Reshaping a minibinder against transcriptional coactivator p15

The starting design is an 80-residue helical minibinder that lays a loop and its first helix against a DPANN-group protein containing a transcriptional coactivator p15 (PC4) C-terminal domain.

Target: MDNKPEKKFRAGAVTATIWRNASEKGSYGTVQLERSYLDKDSKWKSAGSLRLNDIPKAELVLQKAYEYLAVKQEEQTV

Starting design: DPEEFKLPMISTPRQLMLIIRILLAYTQGRKDKIEKTIATLRKEGEKKVAKDMYDFFKKNGFPSDDLKDVISELEKVINQ

Here is the predicted structure of the unmutated complex.
Amino acid sequence: MDNKPEKKFRAGAVTATIWRNASEKGSYGTVQLERSYLDKDSKWKSAGSLRLNDIPKAELVLQKAYEYLAVKQEEQTV
Amino acid sequence: DPEEFKLPMISTPRQLMLIIRILLAYTQGRKDKIEKTIATLRKEGEKKVAKDMYDFFKKNGFPSDDLKDVISELEKVINQ
């Protein structure tokens, strides 16, 4: 499995991970937002859900991910 | 928990960005930004994007009338 992240952006407990995927139209980037939290056994876990208090951080890292993908797209078309 | 939102893994960042911006505007009490975001979708005729956002907000349920109004407005974009 060659499923390695292309890039990550983090703000506190919120991480945006960029994956590069293949499709019939060529490669494209997708974004996965995750929240890290400490479970009852004091172990760090990741969730694909966000709390309302995480939304400002999610917007920040998602903006960075969007800008990264937009710049990357221009380099490929040159 | 009604304060948690399960985020889909989206094939493009645009749909996720728009969802997060509406949620951010909601936390800030900025109904004007929510309305402007949806008005842009309607003007641009982005029915597929509106449908994906509609499905997200409907699946997650909303604790407030403002977010319920988002579902209604997205439905109008889908059906225009």
């Amino acid at each position: 499995m060659d499923n390695k992240p292309e890039k990550k952006f983090r703000a506190g407990a919120v991480t945006a991970t960029i994956w590069r995927n293949a499709s019939e139209k060529g490669s494209y980037g997708t974004v996965q937002l995750e929240r890290s939290y400490l479970d009852k056994d004091s172990k760090w876990k990741s969730a694909g859900s966000l709390r309302l208090n995480d939304i400002p951080k999610a917007e920040l890292v998602l903006q960075k991910a969007y800008e990264y993908l937009a710049v990357k797209q221009e380099e490929q078309t040159v | 928990d009604p304060e948690e939102f399960k985020l889909p893994m989206i094939s493009t960042p645009r749909q996720l960005m728009l969802i997060i911006r509406i949620l951010l505007a909601y936390t800030q009490g900025r109904k004007d930004k929510i309305e402007k975001t949806i008005a842009t979708l309607r003007k641009e005729g982005e029915k597929k994007v509106a449908k994906d956002m509609y499905d997200f907000f409907k699946k997650n349920g909303f604790p407030s009338d403002d977010l319920k109004d988002v579902i209604s407005e997205l439905e109008k974009v889908i059906n225009q």

The binder's opening loop makes backbone hydrogen bonds with target Gly48, Leu50 and Leu52, while its first helix covers a largely hydrophobic surface including target Ile55, Leu62 and Tyr66. Every structure and verdict here comes from computation rather than measurement. Residues belong to the binder unless labelled as the target's, and each variant builds on the working design, the best so far.

1. Would p.Glu3Ile/p.Leu7Val/p.Pro13Ala strengthen the binder's grip? Prediction: yes, and this becomes the working design. Val7 preserves leucine's contacts with target Leu33, Gly48 and Leu50. Ile3 gives up a backbone hydrogen bond to target Leu52, and Ala13 keeps target Tyr66 but loses Leu69. These contacts do not explain the gain.

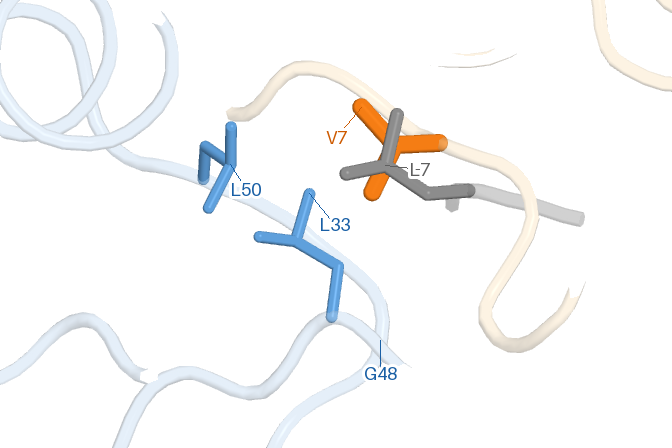
The p.Leu7Val swap, old side chain gray and new orange, with target Leu33, Gly48 and Leu50 in blue. Each close-up shows one of several predicted models, with close polar atoms joined by dashes; the text follows the consensus of the predictions, so the two can differ.

2. Can p.Phe5Leu/p.Leu16Val out-bind the working design? Prediction: no, it falls far short, with no reliable placement on the target. Phe5 ordinarily rests against target Leu52 and Ile55, and Leu16 against target Val31 and Leu62. Shrinking both may leave these hydrophobic patches underfilled.

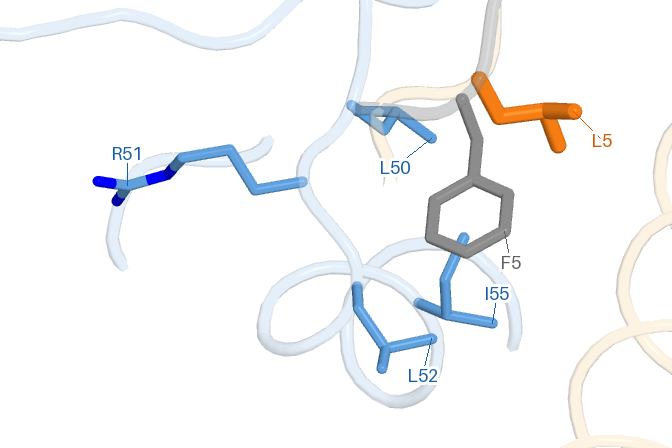
The p.Phe5Leu swap with target Leu50, Arg51, Leu52 and Ile55.

3. On a budget reserved for better binders, does p.Met9Tyr/p.Ala13Trp/p.Ile20Leu qualify? Prediction: it doesn't; binding drops sharply, and no dependable pose emerges. In the working design, Met9 bonds to target Leu33's backbone, Ala13 meets target Tyr66, and Ile20 nestles among target Leu33, Ala58, Glu59 and Leu62. Two added aromatics and altered branching may spoil that fit.

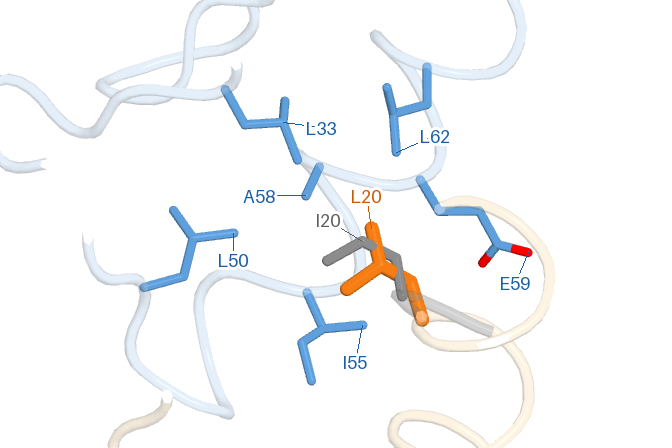
The p.Ile20Leu swap with target Leu33, Leu50, Ile55, Ala58, Glu59 and Leu62.

4. Would p.Pro8Gln/p.Met9Thr tighten the hold? Prediction: no, it weakens it. Loop position 8 only grazes the target either way. Thr9 loses methionine's backbone bond to target Leu33 and its contact with target Gly48, perhaps more than new packing between Ile20 and target Ile55 can repay.

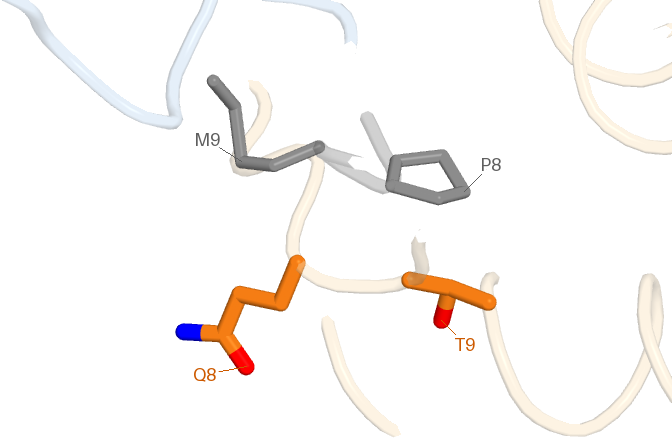
The p.Pro8Gln/p.Met9Thr swaps, with the old binder overlaid on the new pose.

5. Can p.Glu4Gly/p.Ser11Gln beat the working design? Prediction: no, it falls short. Glycine removes Glu4's salt bridge to target Arg35 and hydrogen bond to target Ser49, while Gln11 loses serine's backbone bond to target Val31. The binder shifts and Leu24 leaves target Pro56, plausibly because the loop has fewer tethers.

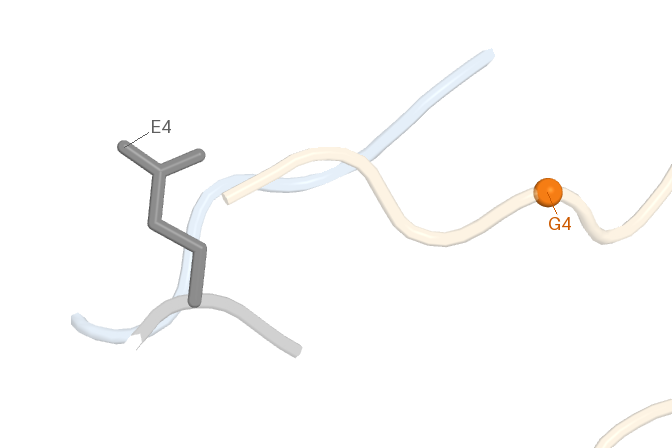
The p.Glu4Gly swap, with the old binder superimposed on the new pose.

6. If only tighter binding counts, does p.Met9Pro/p.Leu16Lys qualify? Prediction: it doesn't; binding is flat. Proline, lacking an amide hydrogen, loses the backbone bond to target Leu33. Lys16 still lies against target Leu62 and now hydrogen-bonds to target Val31's backbone. The binder shifts, and new loop contacts with target Arg51 and Leu52 may offset losses at target Gln63 and Tyr66.

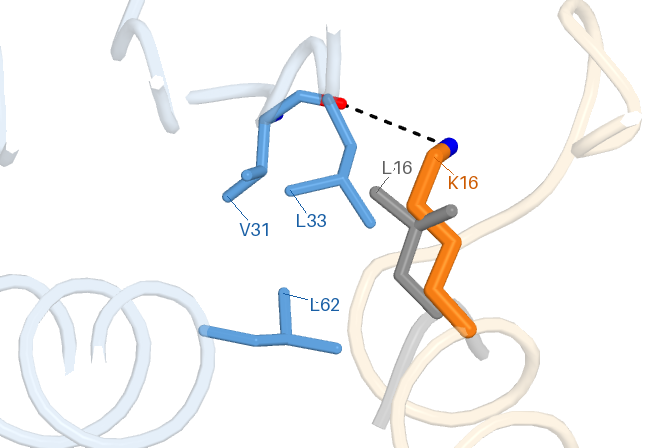
The p.Leu16Lys swap with target Val31, Leu33 and Leu62.

7. Would p.Phe5Gln/p.Leu16Tyr strengthen the grip? Prediction: no, it weakens it greatly, leaving no trustworthy pose. Polar glutamine replaces the ring that covers target Leu52 and Ile55, and tyrosine may crowd leucine's site at target Val31 and Leu62. Either swap could be responsible.

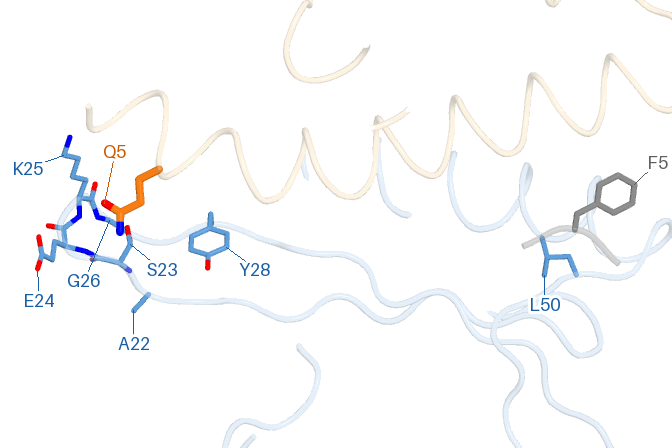
The p.Phe5Gln swap, with the variant laid onto the earlier pose, beside target Ala22 through Gly26, Tyr28 and Leu50.

8. Can p.Met17Leu/p.Thr40Ile out-bind the working design? Prediction: yes, it can, and both swaps carry forward. Leu17 touches target Leu62, Gln63 and Tyr66 as methionine does, while position 40, in the second helix, stays off the interface. Met9 takes over from Val7 in packing against target Leu33. Leucine may fit more snugly, or isoleucine may steady the fold.

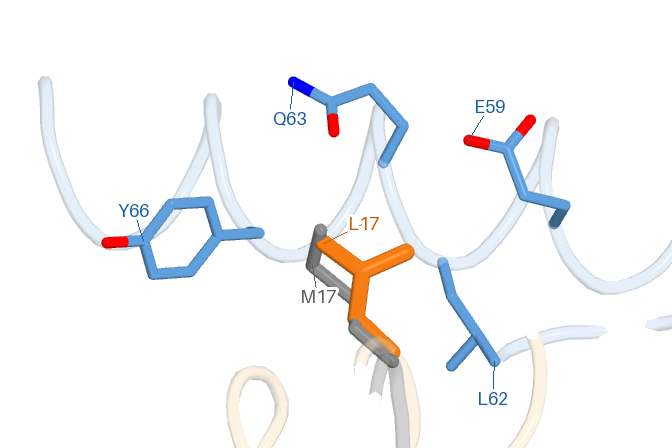
The p.Met17Leu swap with target Glu59, Leu62, Gln63 and Tyr66.

9. Does p.Ile10Lys/p.Thr27Ile/p.Lys51Arg earn a place in a budget for improvements only? Prediction: it doesn't; binding goes down. Lys10 merely brushes target Gln32, where isoleucine packs, and Met9 loses target Glu34. Ile27 reaches target Ile55 as well as Leu52, and position 51 makes no lasting contact. Looser loop packing is one possible cause.

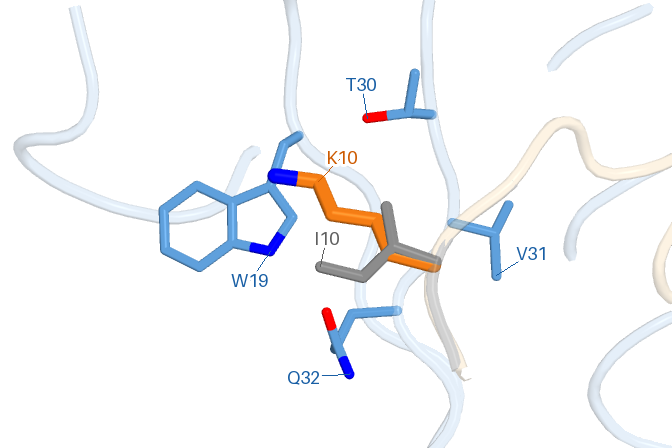
The p.Ile10Lys swap with target Trp19, Thr30, Val31 and Gln32.

10. Would p.Ile10Gln/p.Leu23Val improve the grip? Prediction: yes, it strengthens binding, and both swaps join the working design. Gln10 retains the packing against target Gln32, and Val23 that against target Ile55. Ile20 gains target Leu33 while Met9 loses target Gly48. A neutral polar side chain may suit its glutamine neighbour, though neither swap is tested alone.

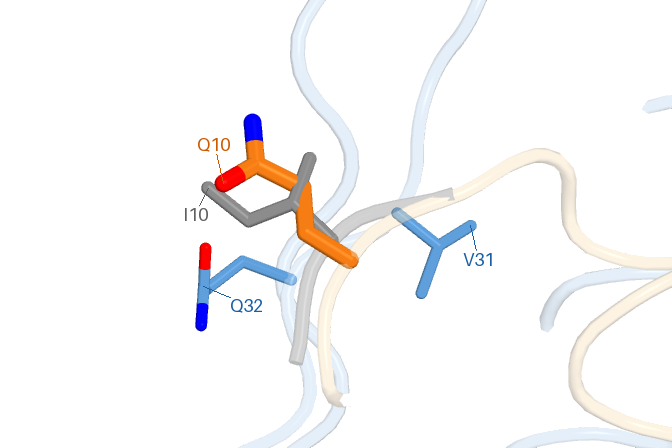
The p.Ile10Gln swap with target Val31 and Gln32.

11. Can p.Val23Leu/p.Lys51Arg outdo the working design? Prediction: no, it falls far short. Leucine meets target Ile55 just as valine does, and position 51, in the third helix, remains outside the interface. The contacts leave this drop unexplained.

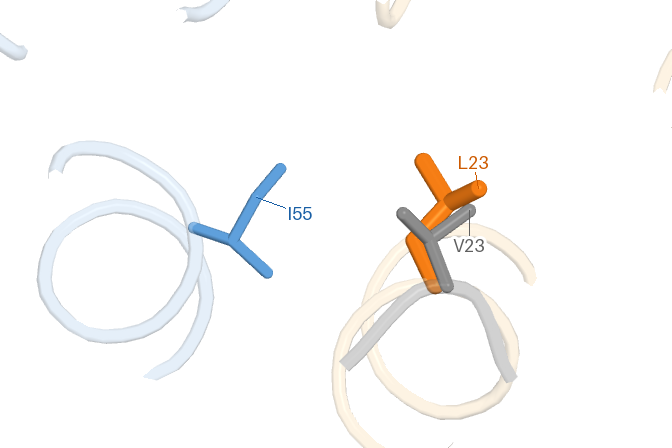
The p.Val23Leu swap beside target Ile55.

12. With room only for stronger binders, does p.Gly45Ile/p.Val70Ile qualify? Prediction: it doesn't; binding falls steeply. Neither position holds the target before or after, although Ile20 gains target Ile55. Replacing a flexible loop glycine and enlarging a fourth-helix residue might strain the binder's own fold.

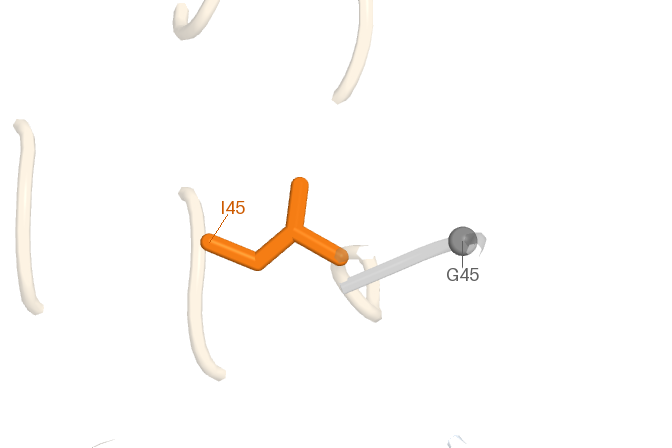
The p.Gly45Ile swap, with the old binder overlaid on the new pose.

13. Would p.Val23Leu/p.Glu35Leu/p.Leu41Ala strengthen the hold? Prediction: no, binding stays roughly where it is. Leu23 keeps target Ile55, and the two second-helix positions stay clear of the interface. Met9 gains target Gly48 as Val7 loses target Leu50, possibly an even trade.

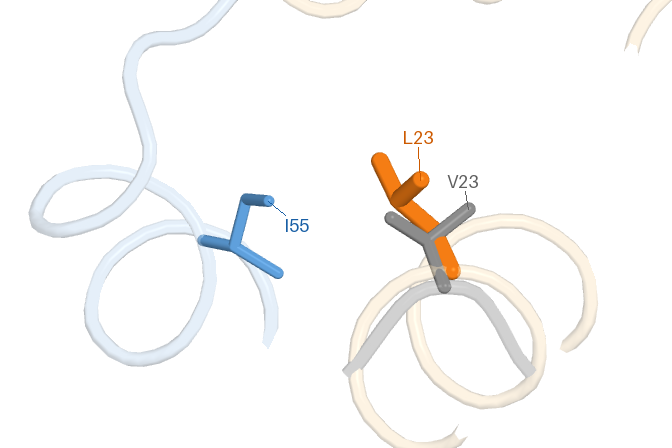
The p.Val23Leu swap with target Ile55.

14. Can p.Ser11Ala/p.Gln15Glu/p.Thr27Ile out-bind the working design? Prediction: no, it trails by a wide margin. Ala11 preserves the backbone bond to target Val31, position 15 has no stable contact either way, and Ile27 adds target Ile55 to Leu52. These contacts do not account for the loss, though two hydroxyl groups disappear and a negative charge arrives.

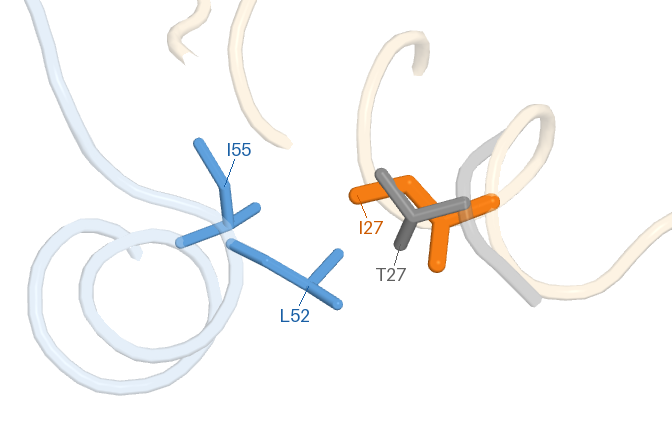
The p.Thr27Ile swap with target Leu52 and Ile55.

15. If the budget covers only gains, does p.Ser11Ala/p.Thr27Ile/p.Val70Ile qualify? Prediction: it doesn't; binding goes far down. Ala11 and Ile27 keep the contacts with target Val31 and Leu52, respectively, and position 70 still has none. Elsewhere, Glu4 loses target Arg35 and Ser49, and Phe5 loses target Arg51. That may outweigh the first helix's added packing against target Ile55 and Glu59.

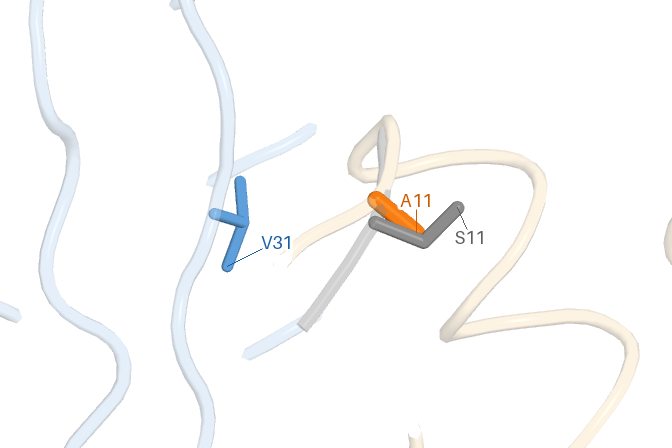
The p.Ser11Ala swap with target Val31.

16. Would p.Val23Leu/p.Lys36Glu tighten the grip? Prediction: no, binding is about the same. Leu23 still meets target Ile55, and the charge reversal lies off the interface. Again Met9 gains target Gly48 and Val7 loses target Leu50. Two ties containing Leu23 suggest that Arg51 is the likelier problem in variant 11.

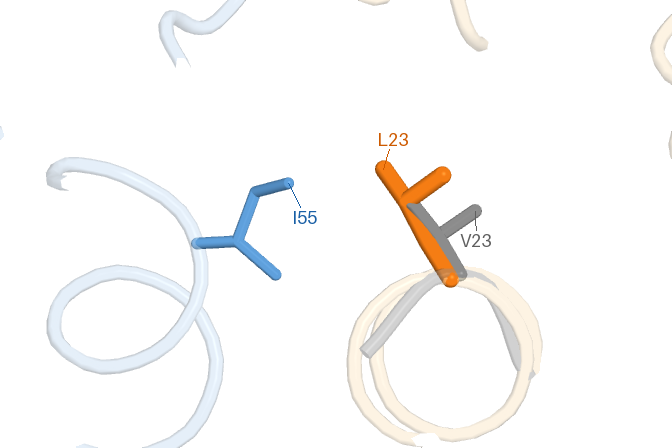
The p.Val23Leu swap next to target Ile55.

17. Can p.Lys51Arg/p.Asp52Val beat the working design? Prediction: no, it falls far short. Neither third-helix position engages the target, yet Glu4 loses target Arg35 and Ser49, and Phe5 loses target Arg51, while Val7 gains target Leu33 and Gly48. The swaps may disturb the binding loop indirectly.

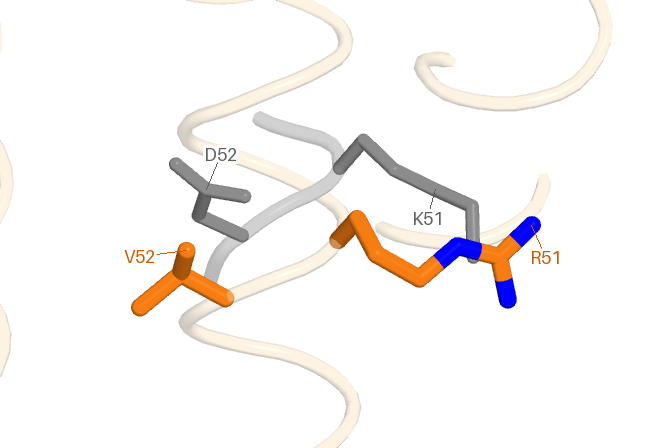
The p.Lys51Arg/p.Asp52Val swaps in the binder.

The best design overall is variant 10, predicted to bind far better than the start, with a confidently modelled interface. It carries p.Glu3Ile/p.Leu7Val/p.Ile10Gln/p.Pro13Ala/p.Met17Leu/p.Leu23Val/p.Thr40Ile.

Final design: DPIEFKVPMQSTARQLLLIIRIVLAYTQGRKDKIEKTIAILRKEGEKKVAKDMYDFFKKNGFPSDDLKDVISELEKVINQ

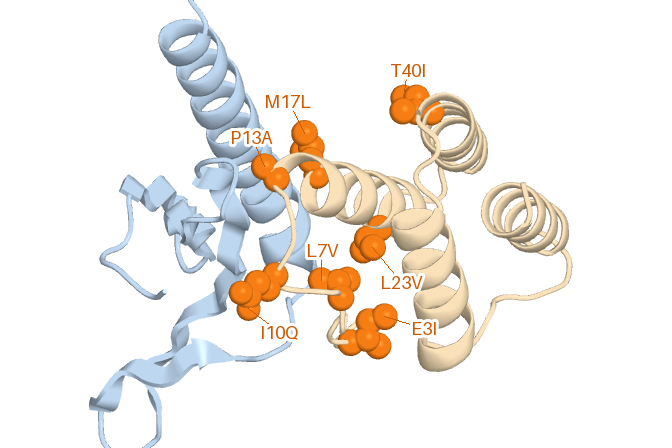
The final complex, target pale blue and binder pale orange, with side chains that differ from the start as orange spheres.

For this target, the predictions favor an extended loop paired with a hydrophobic helix face. In the loop, Phe5, Met9 and Ser11 make backbone bonds to target Leu50, Leu33 and Val31, respectively. The favored side chains are an acid at 4 for target Arg35, an aromatic ring at 5 for target Leu52 and Ile55, a compact hydrophobe at 7, and neutral glutamine at 10.

Along the helix, the predictions favor small Ala13 against target Tyr66 and aliphatic Leu16, Leu17, Ile20, Val23 and Leu24 over the surface around target Ile55 and Leu62. Arg21 adds polar bonds to target Glu59 and Gln63, and Thr27 rests on target Leu52. Leucine at 23 and lysine at 16 are tolerated in some combinations.

The predictions argue against replacing Phe5, removing Glu4's charge or adding large aromatics to the helix face, although all this evidence comes from combined swaps. Every variant that replaces Ser11 or introduces Ile27, Arg51 or Ile70 also fares worse, so even conservative swaps away from the interface deserve caution.